Researcher: The target is ribonuclease P protein component 2 from an unclassified Candidatus Bathyarchaeota archaeon.

Target sequence: MRRRYIAVKIELEDGELGKHGKVSKGEVWGAVWRSLLQLYGEYGASQADLSLIEHNPDENYAIFRCAHRALETVRAAISAVTKLGGRRAAFHIIYVSGTLKTLRKRMRDR

Starting minibinder: MAEFSEKFLRVLKRTIENFARSERRLKEAEENGEDMESEREGNRRGFEKLYEAFGEKTDDEELKELFEKALQ

Modeller: All structures and binding outcomes here are predictions from modelled complexes, not measurements.

Researcher: Ser22, in the binder's first helix, hydrogen-bonds to target His92. Does Ser22Asn weaken or strengthen binding?

Modeller: It greatly weakens predicted binding, and no reliable bound arrangement emerges. Asparagine may be too large for this spot.

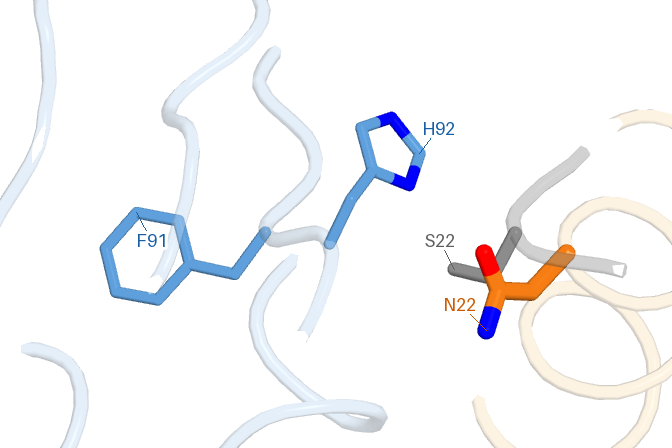
Ser22Asn near Phe91 and His92, with the old side chain gray, the new one orange and target residues blue. Dashes in these pictures mark polar contacts in a single prediction; the text counts only contacts that most of the models share.

Researcher: Lys49, in the second helix, rests against target Glu72 and Thr73. What would you expect from Lys49Ile?

Modeller: Probably much weaker binding, with no dependable placement on the target. Isoleucine lacks the reach and positive charge that likely suit Glu72.

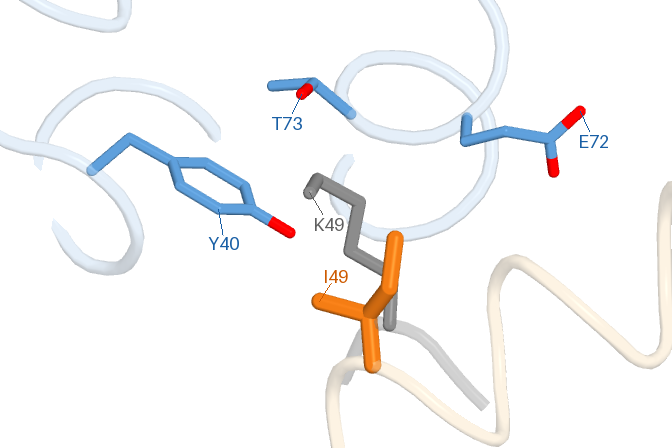
Lys49Ile near target Tyr40, Glu72 and Thr73.

Researcher: Ala53, further along that helix, has no lasting target contact. Does Ala53Val improve complementarity?

Modeller: No, predicted binding worsens. Valine makes no lasting contact either, so contacts don't explain it, though its branching may suit a helix less well.

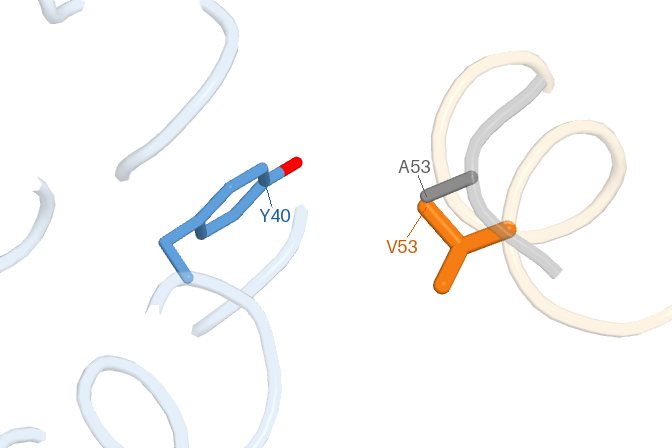
Ala53Val near target Tyr40.

Researcher: Gly46, also in the second helix, grazes target Glu72, Arg75 and Ala76. Can Gly46Ala be regarded as beneficial?

Modeller: No, it is predicted to be very detrimental, leaving the binder's position uncertain. Even a methyl group may crowd the facing helix.

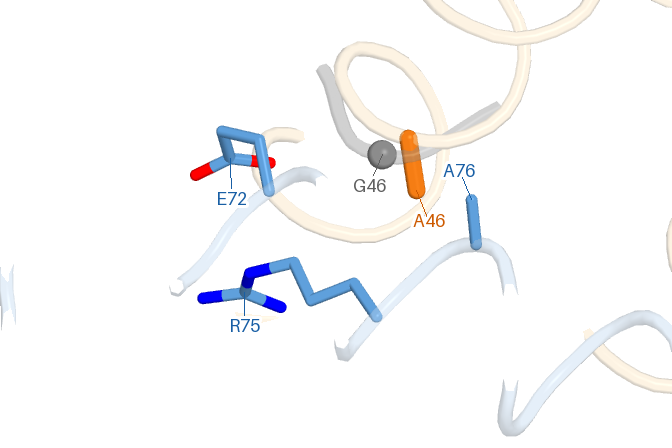
Gly46Ala near target Glu72, Arg75 and Ala76.

Researcher: Val11, in the first helix, only brushes target Ala80 and Thr82. Does Val11Tyr weaken or strengthen binding?

Modeller: It greatly strengthens predicted binding and is carried forward. Tyrosine lies against both residues and hydrogen-bonds to the Ala80 backbone. Its length and hydroxyl apparently outweigh lost packing between binder Glu39 and target Tyr95, and binder Leu50 and target Ala76.

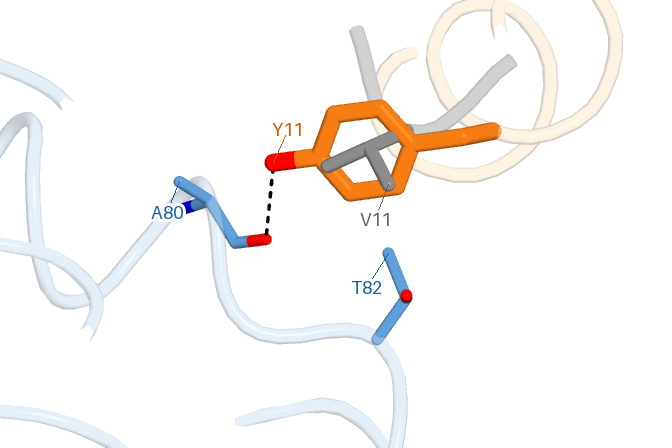
Val11Tyr near target Ala80 and Thr82.

Researcher: In the best design so far, Lys49 touches target Tyr40, Glu72, Thr73 and Ala76. What should Lys49Gln do?

Modeller: Probably weaken binding. Glutamine hydrogen-bonds to Tyr40 and still meets Ala76, but leaves Glu72 and Thr73. As with isoleucine, lysine's length and charge seem to be missed.

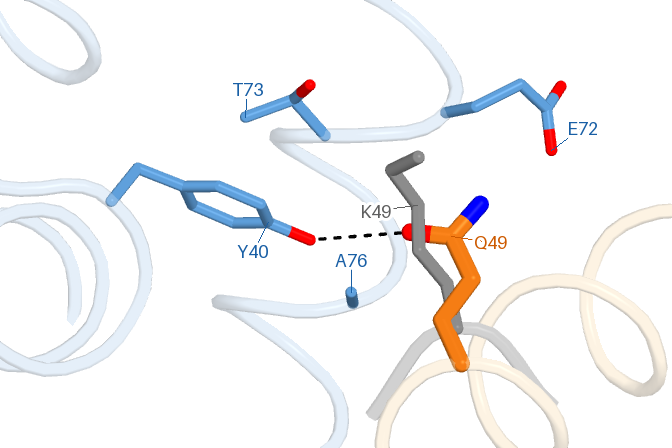
Lys49Gln near target Tyr40, Glu72, Thr73 and Ala76.

Researcher: Gly42, in the second helix, skims target Glu72 and Arg75. Does Gly42Asp give a better fit?

Modeller: No, predicted binding worsens sharply, and no convincing complex forms. Aspartate's short side chain may hold its charge awkwardly close to Glu72.

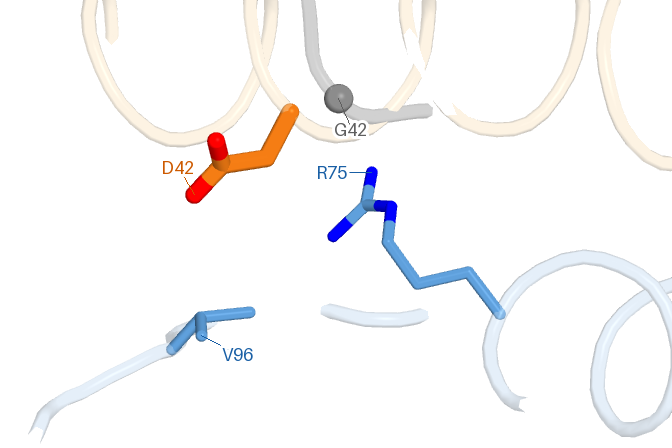
Gly42Asp near target Arg75 and Val96.

Researcher: Asp59 sits in a binder loop, without stable target contact. Is Asp59Thr beneficial?

Modeller: No, the prediction is far worse. Threonine makes no stable contact either, yet the binder shifts. Its Phe19 meets target Ser79, while its Tyr11 loses the Ala80 hydrogen bond and, like its Arg14, leaves Thr82. Local contacts don't explain the shift.

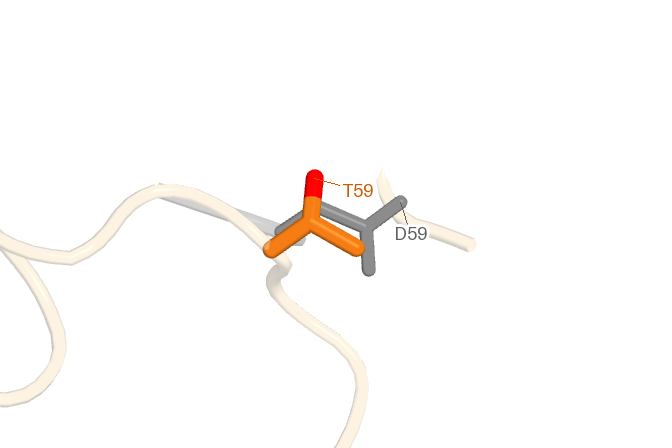
Asp59Thr, with no target residue close enough to draw.

Researcher: Ser22 both hydrogen-bonds to and rests on target His92. Does Ser22His weaken or strengthen binding?

Modeller: It markedly weakens predicted binding. Histidine keeps both contacts, but the binder moves and its Asn18 loses hydrogen bonds to the backbone of target Val81 and Ala89. Both larger replacements suggest that space is limited here.

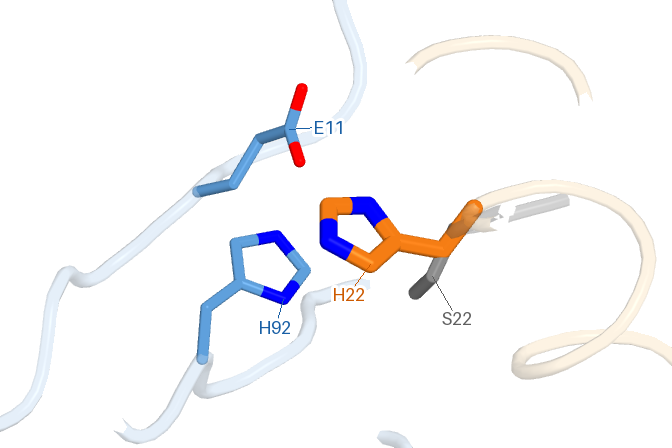
Ser22His near target Glu11 and His92.

Researcher: Asn18, in the first helix, makes those backbone bonds and touches target Ala90. What do you expect from Asn18Ala?

Modeller: Probably much weaker binding. The binder adopts a different position, with alanine just grazing target Thr82. Asparagine's amide likely helps fix the helix in place, which a methyl group cannot do.

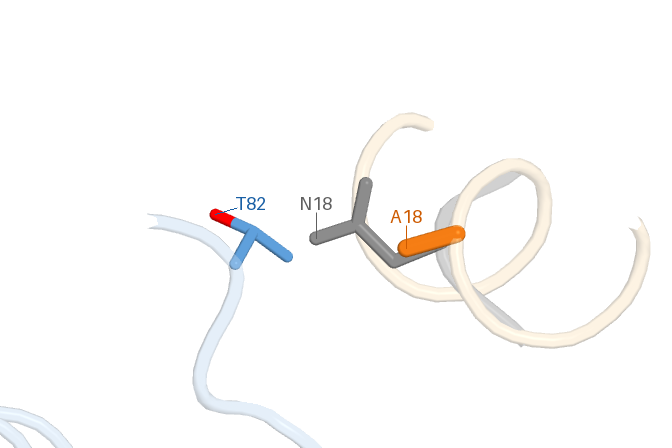
Asn18Ala near target Thr82.

Researcher: Leu26, late in the first helix, hardly reaches target Ile93 and Ile94. Does Leu26Tyr improve complementarity?

Modeller: Yes, predicted binding improves, and it joins Tyr11 in the best design so far. Tyrosine hydrogen-bonds to the Ile93 backbone, and binder Glu39 regains its packing against target Tyr95. The longer side chain probably reaches a strand's backbone group that leucine cannot bond with.

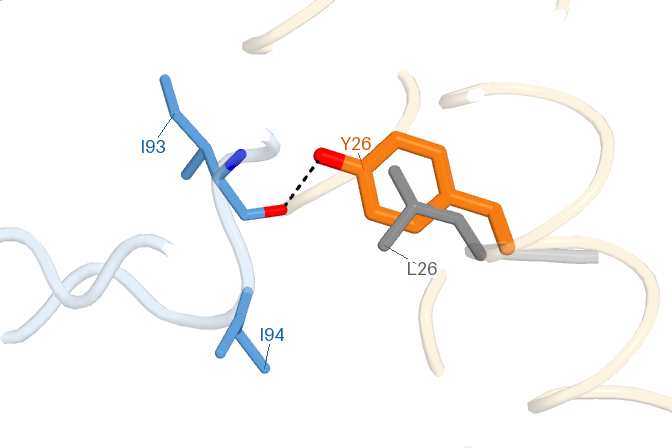
Leu26Tyr near target Ile93 and Ile94.

Researcher: Neighbouring Arg25 lies against target Lys9 and His92. Can Arg25Tyr be considered beneficial?

Modeller: No, it is predicted to matter little and is not kept. Tyrosine retains both contacts, adds target Ile94 and hydrogen-bonds to target Arg110. However, binder Glu34 and Met36 lose target Tyr95, so the changes may cancel.

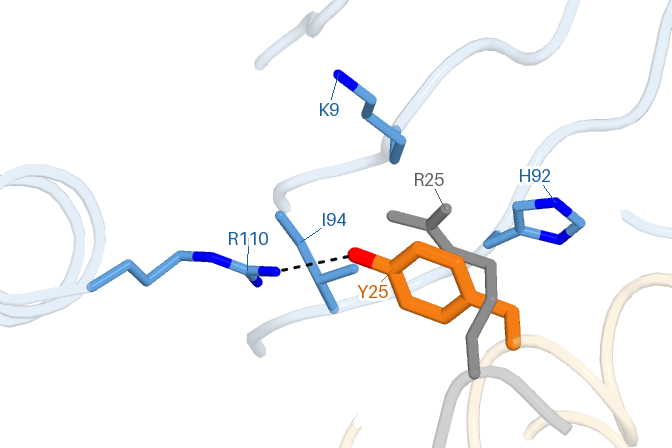
Arg25Tyr near target Lys9, His92, Ile94 and Arg110.

Researcher: Phe54, in the second helix, rests on target Leu39. Does Phe54Leu weaken or strengthen binding?

Modeller: Neither; predicted binding holds about steady, and phenylalanine stays. Leucine covers Leu39 too, suggesting that this hydrophobic contact needs no aromatic ring.

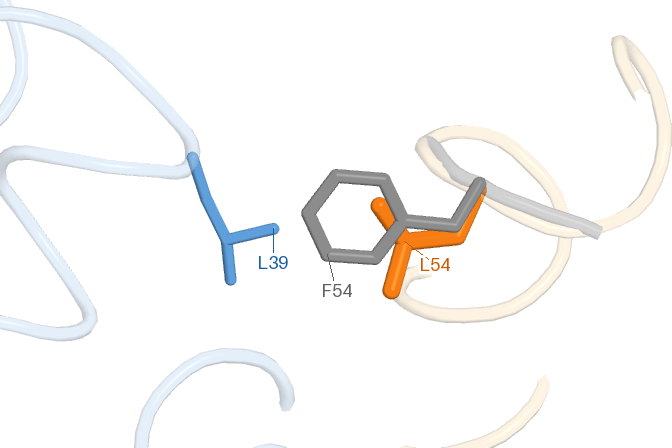
Phe54Leu near target Leu39.

Researcher: Glu39, early in the binder's second helix, packs against target Tyr95 and forms a salt bridge with Arg106. What might Glu39His do?

Modeller: Probably weaken binding greatly. Histidine loses both partners and touches target Ile94 as the binder shifts. The negative charge likely anchors this end of the helix.

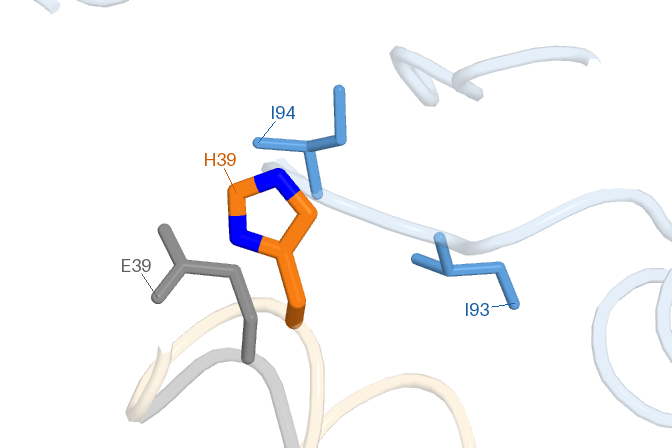
Glu39His near target Ile93 and Ile94.

Researcher: Gly42 still only skims target Glu72 and Arg75. Does Gly42Glu improve the fit?

Modeller: No, predicted binding is about unchanged, so glycine remains. Glutamate forms a salt bridge with Arg75 and touches target Ile93, Ile94 and Val96, perhaps because it reaches further than aspartate. Binder Asn18 loses its backbone hydrogen bonds, which may offset those gains.

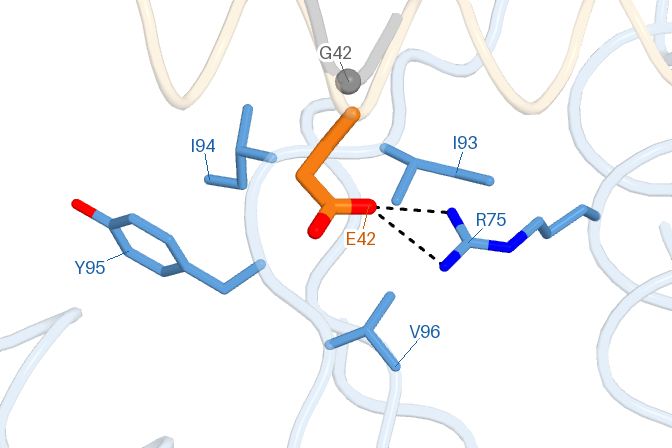
Gly42Glu near target Arg75 and Ile93 through Val96.

Researcher: Gly46 lightly touches target Glu72, Arg75, Ala76 and now Ser79. Is Gly46Ile beneficial?

Modeller: No, it is expected to be highly detrimental. Isoleucine presses against Arg75 and Ala76, while binder Lys49 loses Glu72 and Ala76. Together with the alanine variant, this suggests that a side chain here obstructs the helices' close approach.

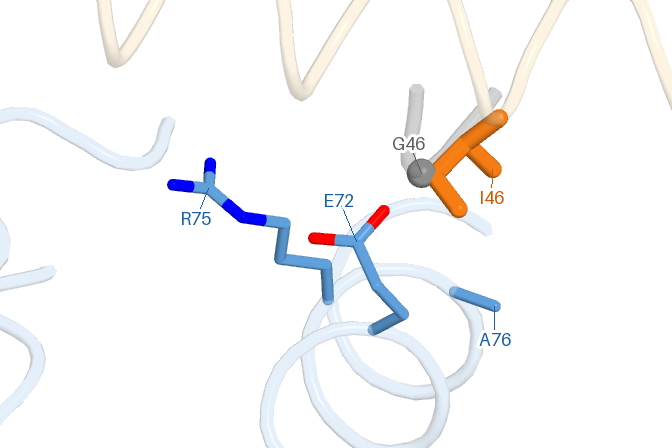
Gly46Ile near target Glu72, Arg75 and Ala76.

Researcher: Phe8, early in the first helix, currently has no persistent target contact. Does Phe8Tyr weaken or strengthen binding?

Modeller: Neither; the prediction is about level, and phenylalanine stays. Tyrosine finds no lasting partner, so its hydroxyl seems to add little. Binder Leu50 gains target Ala76, while binder Phe54 loses target Leu39.

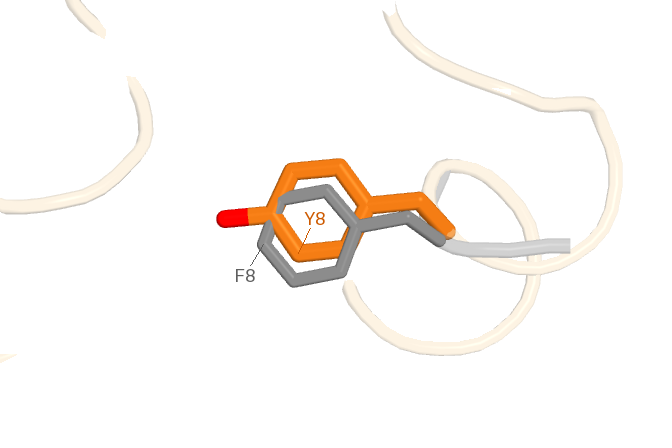
Phe8Tyr, with no target residue close enough to draw.

Researcher: Arg45, in the second helix, forms a salt bridge with target Glu72 but sits near the similarly charged Arg75. What do you expect from Arg45Met?

Modeller: Probably far weaker binding. Methionine merely brushes Arg75, and contacts along the binder's first helix rearrange. The salt bridge seems worth more than any relief from repulsion.

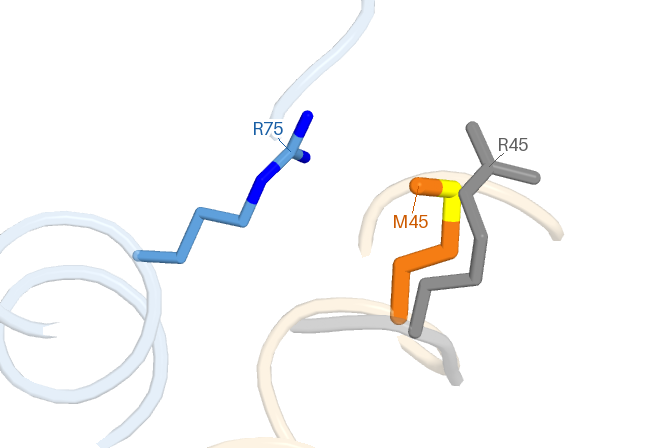
Arg45Met near target Arg75.

Researcher: Leu50, in the second helix, packs against target Leu39, Ser79 and Ala80. Does Leu50Val improve complementarity?

Modeller: Yes, predicted binding improves, and valine is kept. It sits against Ala76 and Ala80, while target Gln38 gains a hydrogen bond from binder Tyr11 and packing from binder Phe54. The smaller side chain may let the helices settle together.

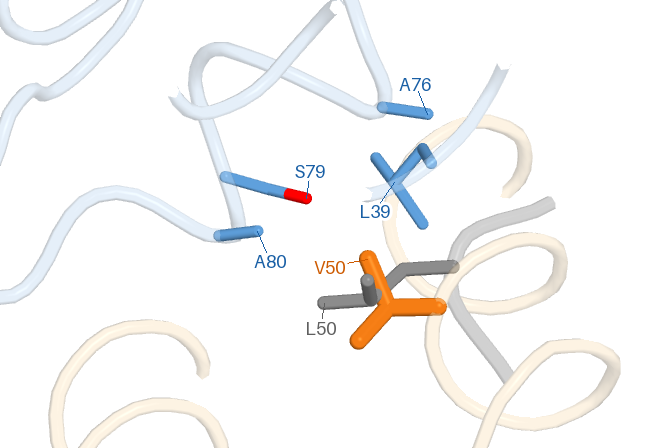
Leu50Val near target Leu39, Ala76, Ser79 and Ala80.

Researcher: Which design is best overall?

Modeller: The one combining Val11Tyr, Leu26Tyr and Leu50Val, which is predicted to bind far better than the start, with a confidently modelled interface.

Final sequence: MAEFSEKFLRYLKRTIENFARSERRYKEAEENGEDMESEREGNRRGFEKVYEAFGEKTDDEELKELFEKALQ

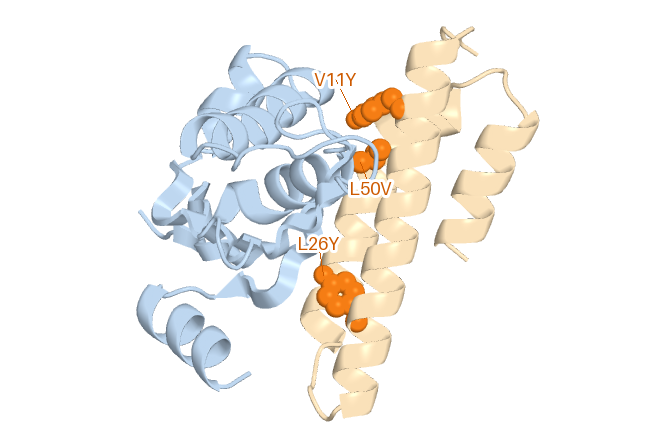
The final complex, with the target pale blue, the binder pale orange and the changed side chains as orange spheres.

Researcher: What does this target want from a binder?

Modeller: On the binder's first helix, the predictions favor side chains that hydrogen-bond to the target's backbone: Tyr11 to Ala80, Asn18 to Val81 and Ala89, and Tyr26 to Ile93. Position 22 does best as a small serine beside target His92.

On the second helix, they favor complementary charges, with binder Glu39 facing target Arg106, and binder Arg45 and Lys49 near target Glu72. Binder position 46 prefers glycine, position 50 a compact valine against the target's alanines, and position 54 a hydrophobic side chain over target Leu39.

They disfavor removing those charges or the Asn18 amide, enlarging binder positions 22, 46 or 53, and placing aspartate at 42. Lack of target contact does not make a position safe to change, as binder Asp59 shows. Nor do extra contacts, like those of Tyr25 or Glu42 in the binder, ensure a predicted gain when others are lost.